# Side-chain swaps in a minibinder designed against RecX

The target was the regulatory protein RecX from Bacteroidota.

Target sequence: MAKQLIYTVKEGKSRGAKYCAMQERSQQQLRDKLYDWGLHGDEVEEVISWLISEDFINEERFAQSYVRGHFRQKKWGRLKIKQGLEQKKISTYCIKIGMKEIDNEAYQDTINSLLEKKWKTLKESNQYIKKQKAVRYLLQKGYESDLVWEAIKKLAD

Starting binder sequence: MTQAERIRYYISLFLRAGQEAREEGQISEELSRELEELKRRFREYRRRYGDSEVVSEELFELFQSVVKFHHDVMEAVSQ

The two are predicted to dock like this:
């Protein structure tokens, strides 16, 4: 028979601080963790409020870190990054702050690089179909349609 | 930033997020009423205490309510 450990508010603050110190966390991630630890209702709100007030958790920093990591490491476009932040219940304001981490020139260079690499690997003789496949690849990674079509036009010329 | 300054900053941030959600038609009438009540409580707090560095029980309890409200708003937006 397994014994469920249920933490107090004081223990939730201490363990929550450690959890947030390991990496940037969203409020939703912290809330889910506190529920796993057996806190509920007003206890959860007290712990979250305290951790925010002590700067252990900051959704602006979370959004910034998320945008940097997903753009630089996974080469996600803004639309996919925005969707991921929305799924983590990050406000539009914090998403806007996070998006400033993407340099516009670096963003365009990434689009061009991804398109060029995809174009070279496609074994498609029909140029119309080849363009559609290359564009689809970047749209699926979250890049904006107008930027992608402009980039493929320059590549095909 | 002091702790009190940080709390006031986040109250403002979360109430702004709620206001934006209301303007987008994303929250219920119930949440809209809560937004207005929280805004009223924050204005009352600011009138009485200004930029105090003290984290009173009143300030912390208001903040807890705002944090819960923010969660409820983000849940509604995600629906």
């Amino acid at each position: 028979m397994a014994k469920q450990l249920i933490y107090t508010v004081k223990e939730g603050k201490s363990r929550g601080a450690k959890y947030c110190a390991m990496q940037e966390r969203s409020q939703q991630q912290l809330r889910d963790k506190l529920y796993d630890w057996g806190l509920h209702g007003d206890e959860v709100e007290e712990v979250i409020s305290w951790l925010i007030s002590e700067d252990f958790i900051n959704e602006e920093r979370f959004a910034q870190s998320y945008v940097r990591g997903h753009f630089r490491q996974k080469k996600w476009g803004r639309l996919k990054i925005k969707q991921g932040l929305e799924q983590k219940k990050i406000s539009t304001y914090c998403i806007k702050i996070g998006m400033k981490e993407i340099d516009n020139e670096a963003y365009q260079d990434t689009i061009n690089s991804l398109l060029e690499k995809k174009w070279k690997t496609l074994k498609e003789s029909n140029q119309y179909i080849k363009k559609q496949k290359a564009v689809r690849y970047l749209l699926q990674k979250g890049y904006e349609s107008d930027l992608v079509w402009e980039a493929i036009k320059k590549l095909a010329d | 930033m002091t702790q009190a300054e940080r709390i006031r900053y986040y109250i403002s941030l979360f109430l702004r997020a709620g206001q934006e959600a209301r303007e987008e038609g994303q929250i219920s009438e119930e949440l809209s009423r809560e937004l207005e009540e929280l805004k009223r409580r924050f204005r009352e707090y600011r009138r009485r205490y200004g930029d105090s560095e003290v984290v009173s029980e009143e300030l912390f309890e208001l903040f807890q309510s705002v944090v819960k409200f923010h969660h409820d708003v983000m849940e509604a937006v995600s629906q």

All structures and binding outcomes were computed, and none was tested by experiment.

## Helices 1 and 3 along target residues 42–54

Step 1 made the swap F60->T in binder helix 3, and binding was predicted to be far poorer. F60 had rested against target S49 and W50, whereas the variant could not be placed reliably on the target. Threonine was probably too small to replace the aromatic ring. The starting design remained the parent, the best design so far and the basis for the next swap.

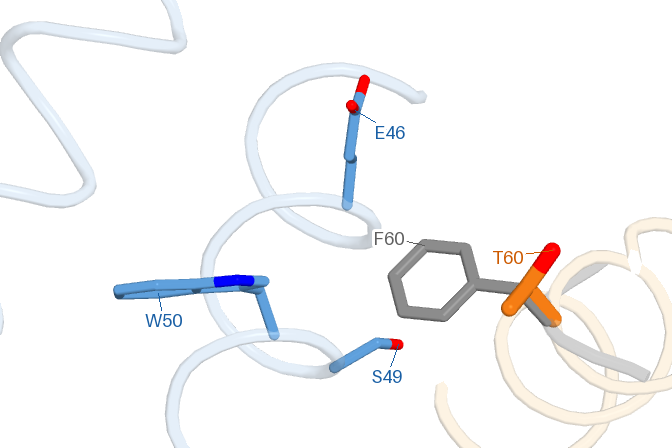
F60->T overlaid on the parent's pose, with the old side chain in gray, the new one in orange and target E46, S49 and W50 in blue. These views use one predicted model apiece and draw its polar contacts as dashes; some don't hold up in repeat predictions, and the text doesn't count them.

In step 2, modeling suggested that Q3->R, near the start of helix 1, brought a large gain in affinity. Glutamine had hydrogen-bonded to target S53 and E54. Arginine kept the hydrogen bond and packing with S53 and formed a salt bridge with E54, so pairing opposite charges was the likely source of the gain. This variant became the parent.

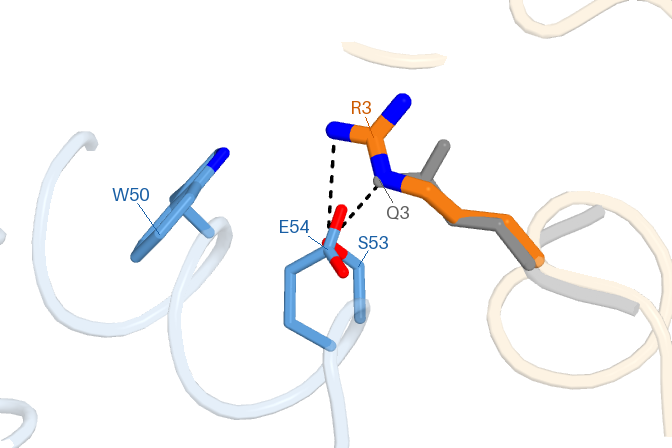
Q3->R beside target W50, S53 and E54.

Given Y10->H in helix 1 and Q64->K in helix 3, the step 3 variant was expected to surpass the parent in binding. Histidine lay against target I52, as tyrosine had. Q64 had touched target E46, while lysine also reached E45 and formed a salt bridge with D42 in the same acidic patch. Binder R3, L13 and R16 gained packing with target E54, C94 and Y93, respectively. Neither swap could be credited separately, and both were carried into the new parent.

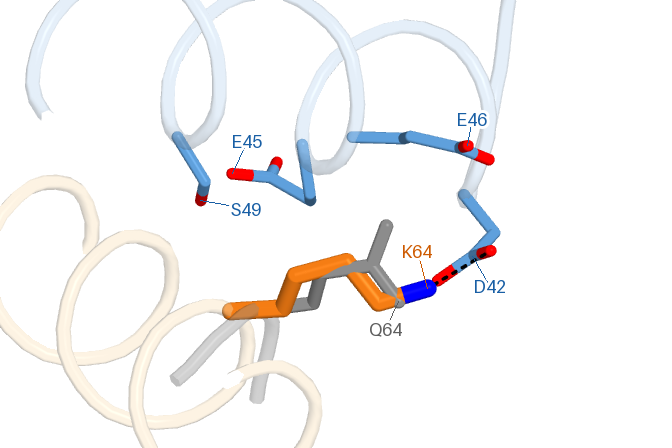
Q64->K beside target D42, E45, E46 and S49.

## Helix 1 near target Y93 and the middle of helix 3

Step 4 evaluated E20->R in helix 1, and the predicted effect on binding was neutral. Glutamate had packed against target Y93, hydrogen-bonded to its backbone and formed a salt bridge with K96. Arginine touched only target T92, and binder R16 lost its contact with Y93. These interactions apparently added little net stability, and the parent was kept.

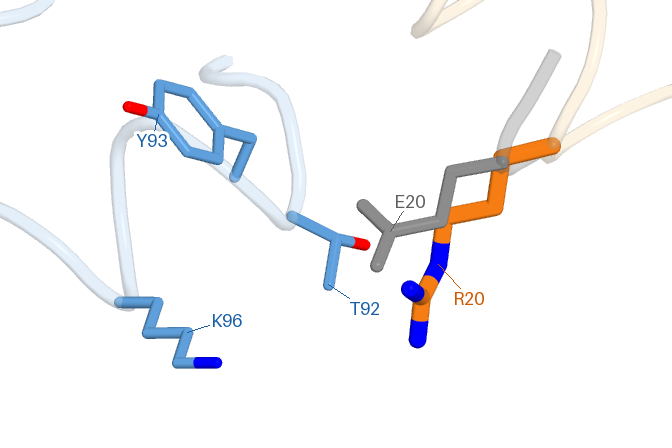
E20->R beside target T92, Y93 and K96.

With K64->R in step 5, binding was predicted to be comparable to the parent's. Arginine still lay against target E45 and E46, but the salt bridge moved from D42 to E46, and binder R3 lost its packing with target E54. The acidic patch seemed to accept either basic side chain. The swap was not adopted.

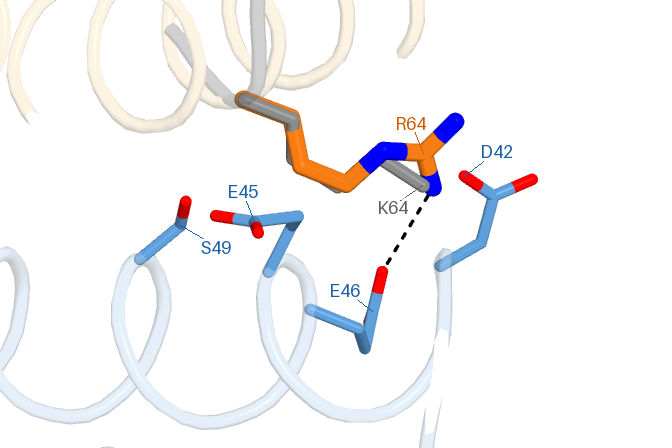
K64->R with target D42, E45, E46 and S49.

Modeling of step 6 suggested that the binder retained its affinity upon F63->L in helix 3. The ring had spanned target S49 and I52, whereas leucine reached only S49. Binder H10 gained contact with target N58, while binder V67 lost contact with S49. A smaller hydrophobic residue appeared sufficient, but the parent kept F63.

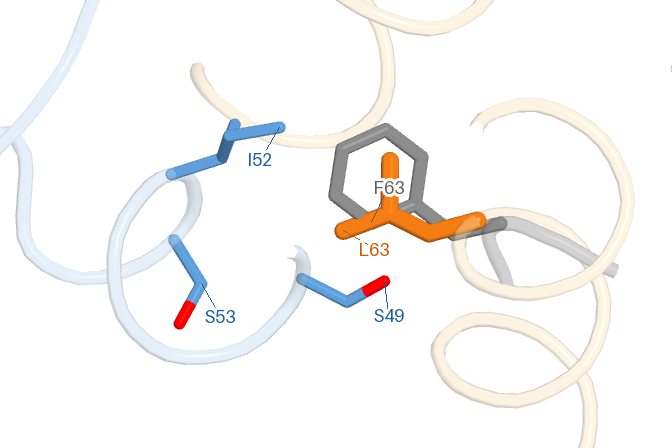
F63->L beside target S49, I52 and S53.

Given K64->Y and M74->Q, both in helix 3, the step 7 variant was expected to fall short of the parent in binding. Tyrosine lay across target D42, E45 and E46 without a salt bridge. Glutamine preserved methionine's packing with target K89 and S91 and added a hydrogen bond to the K89 backbone. Binder R3 lost its packing with target E54. A bulky ring may have suited the acidic patch poorly, although this step alone could not separate the swaps. Both were discarded.

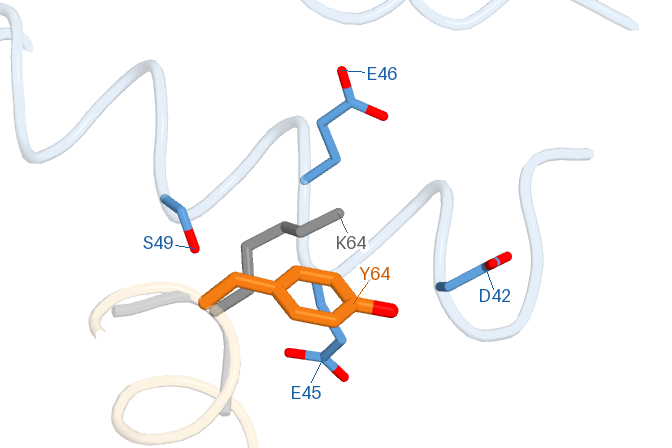
K64->Y with target D42, E45, E46 and S49.

## The N-terminal half of helix 1

Step 8 evaluated R3->Q with R6->P, and the prediction for binding was unfavorable. Glutamine made no lasting contact, giving up the hold of R3 on target S53 and E54. R6 had hydrogen-bonded to the target S53 backbone and formed a salt bridge with D55, whereas proline only grazed S53. New hydrogen bonds from binder T2 to target E54 evidently did not compensate. Reversing step 2 probably contributed, and proline, which lacks a backbone amide hydrogen, may also have disturbed the helix. Both arginines stayed in the parent.

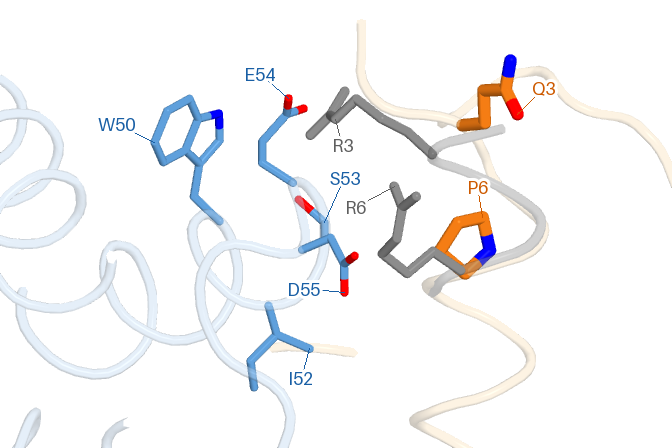
R3->Q and R6->P with target W50, I52, S53, E54 and D55.

When I7->M and L13->T were made in step 9, predicted binding was comparable. Methionine took over isoleucine's contact with target S53. Leucine had touched target E60, Y93 and C94, while the shorter threonine reached only Y93. Among other shifts, binder Y9 gained a hydrogen bond to target Y93, and target I52 lost contact with binder F14 but met binder V67. Gains and losses may have balanced, and neither swap was kept.

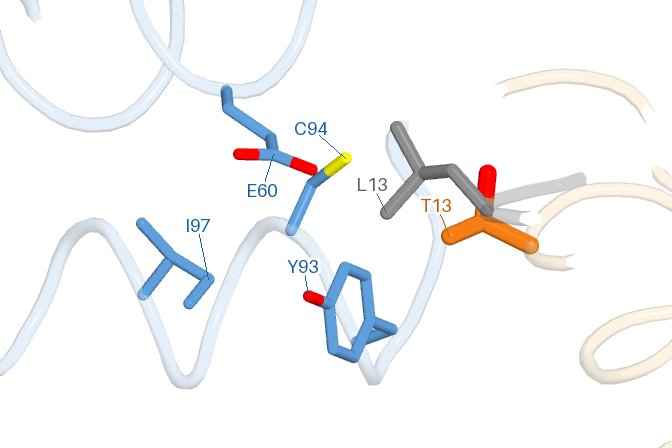
L13->T beside target E60, Y93, C94 and I97.

## The binding face of helix 3

In step 10, modeling suggested that affinity was retained upon M74->Q alone. Glutamine, similar in length to methionine, rested against the same target residues, K89 and S91. This pointed to K64->Y as the likelier cause of the loss in step 7. The parent was unchanged.

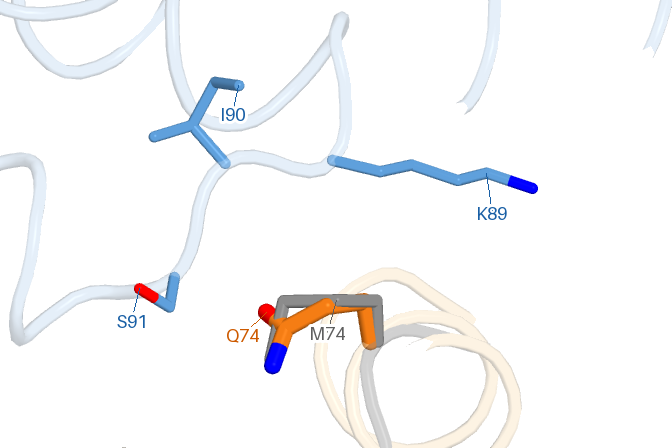
M74->Q beside target K89, I90 and S91.

Given K64->E, the step 11 variant was expected to fall far short of the parent in binding. Lysine had paired with target D42 beside E45 and E46. The variant adopted a different pose, in which glutamate formed a salt bridge with target K18 instead. Repulsion from the acidic patch plausibly disfavored the original arrangement, and the swap was rejected.

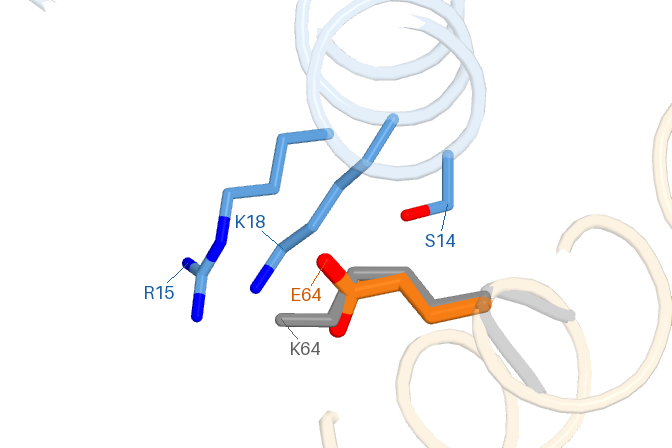
K64->E near target S14, R15 and K18, with the parent overlaid on the variant's pose.

Step 12 evaluated K68->R, and the computed effect on binding was neutral. Both side chains lay against target E45, as might be expected of two long, positively charged residues. The parent kept K68.

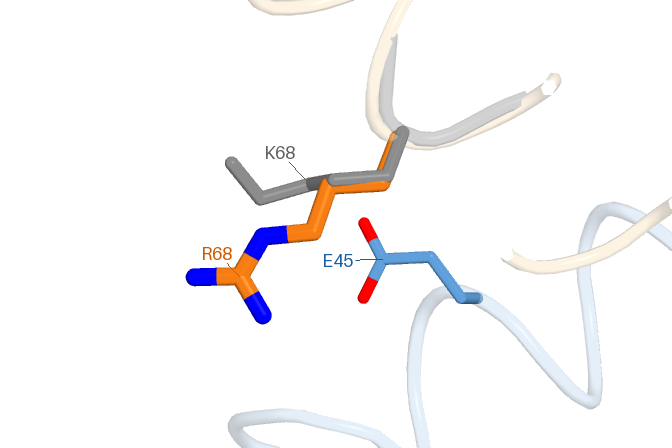
K68->R beside target E45.

With F63->I in step 13, binding was predicted to be comparable. Like leucine, isoleucine kept the contact with target S49 and lost that with I52. Binder F60 gained contact with target E46, binder V67 exchanged target S49 for E45, and binder R3 lost its packing with target E54. The ring at position 63 again seemed dispensable, though the swap was not carried forward.

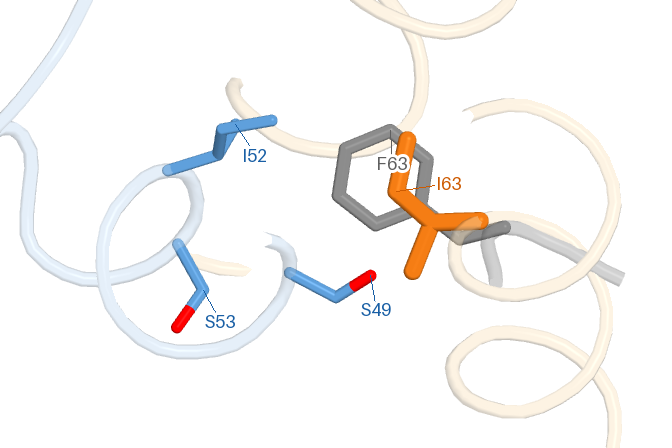
F63->I with target S49, I52 and S53.

## Both helices around target E46 to D55

Modeling of step 14 suggested a large loss of affinity upon R6->L and F60->N. The binder moved to another pose, where leucine touched target Q27 and I52 in place of arginine's bonds to S53 and D55. Asparagine found no stable partner, whereas F60 had lain against target S49 and W50. The result agreed with the cost of removing that ring in step 1, but the share due to R6->L was unresolved. Neither swap was kept.

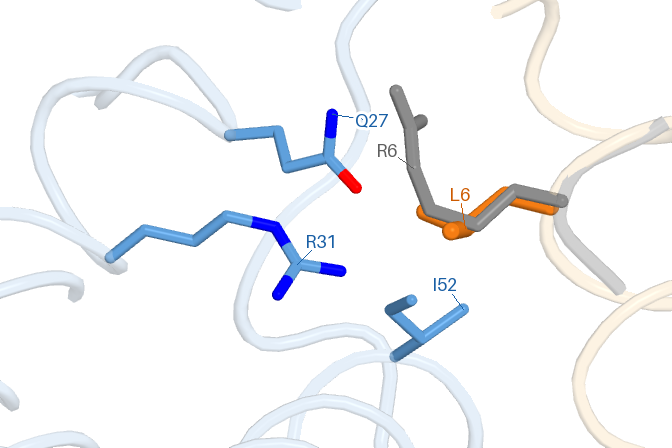
R6->L near target Q27, R31 and I52, with the parent overlaid on the variant's pose.

Given H10->Y and A17->E in helix 1, the step 15 variant was expected to equal the parent in binding. Either ring at position 10 lay against target I52. Alanine had only brushed target S91 and Y93, while glutamate hydrogen-bonded to S91. Binder Y9, L13 and F14 lost packing with target E60, C94 and I52, respectively, which may have offset the new bond. The parent was retained.

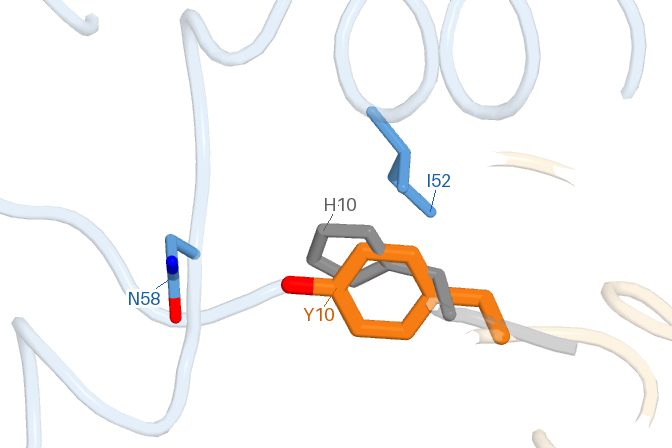
H10->Y beside target I52 and N58.

Step 16 evaluated K64->A, and the prediction for binding was neutral. Alanine gave up the salt bridge with target D42 and made only glancing contact with E45 and S49, while binder E20 lost its packing with target Y93. The contacts did not explain this tolerance, which suggested that a positive charge at position 64 mattered less than avoiding a negative one. The parent kept K64.

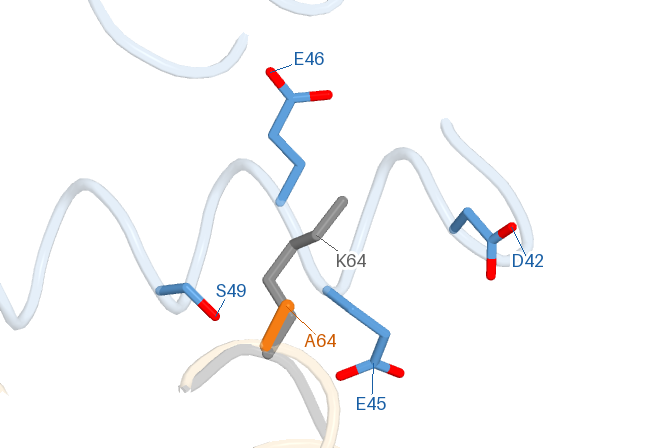
K64->A with target D42, E45, E46 and S49.

When F60->Y was made in step 17, predicted binding was comparable. In place of phenylalanine's packing with target S49 and W50, tyrosine lay against E46 and hydrogen-bonded to it and to the W50 backbone. Binder K64 switched its salt bridge from target D42 to E46, and binder R3 and Y9 lost some packing. Unlike threonine and asparagine, tyrosine preserved a large aromatic ring, the probable reason it was tolerated. The swap was not adopted.

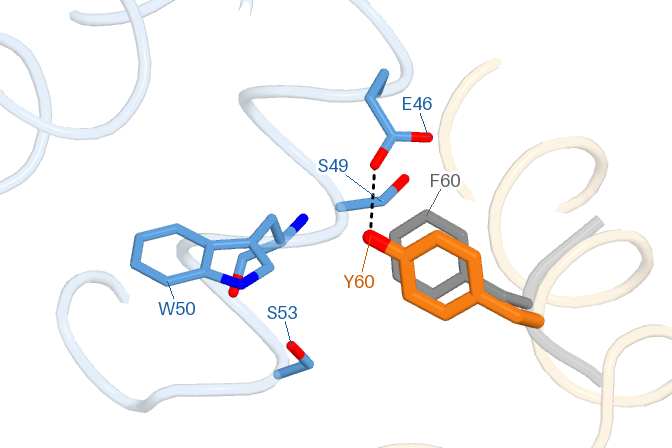
F60->Y beside target E46, S49, W50 and S53.

## The interface as a whole

The best design was the parent established in step 3, carrying Q3->R, Y10->H and Q64->K. Its interface was modeled with confidence, and it was predicted to bind far better than the starting design.

Final binder sequence: MTRAERIRYHISLFLRAGQEAREEGQISEELSRELEELKRRFREYRRRYGDSEVVSEELFELFKSVVKFHHDVMEAVSQ

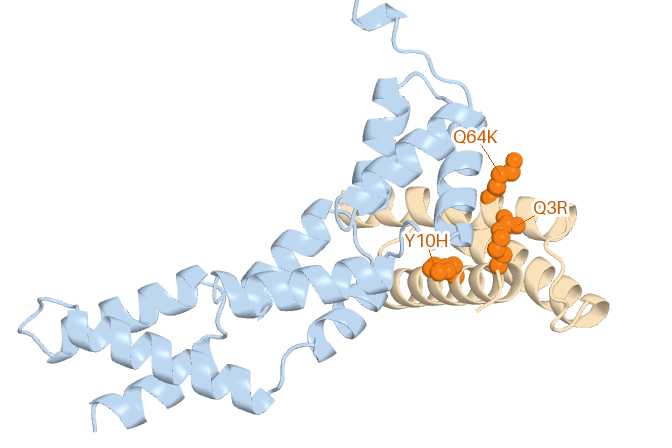
The final complex, with the target in pale blue, the binder in pale orange and the side chains changed by Q3->R, Y10->H and Q64->K as orange spheres.

The predictions favored a binder that met the target's acidic residues with basic side chains and set an aromatic ring beside target S49 and W50. The clearest preferences were arginine at binder position 3, paired with target E54, and phenylalanine or tyrosine at binder position 60. Binder R6, paired with target D55, also appeared worth keeping, although it was never changed alone. At binder position 64, facing target D42, E45 and E46, lysine, arginine and alanine served about equally.

Other binder positions allowed some choice: phenylalanine, leucine or isoleucine at 63, lysine or arginine at 68, methionine or glutamine at 74, and glutamate or arginine at 20. The predictions argued most strongly against a small polar residue at 60 and a negative charge at 64, and, on weaker evidence from paired swaps, against tyrosine at 64 and proline or leucine at 6.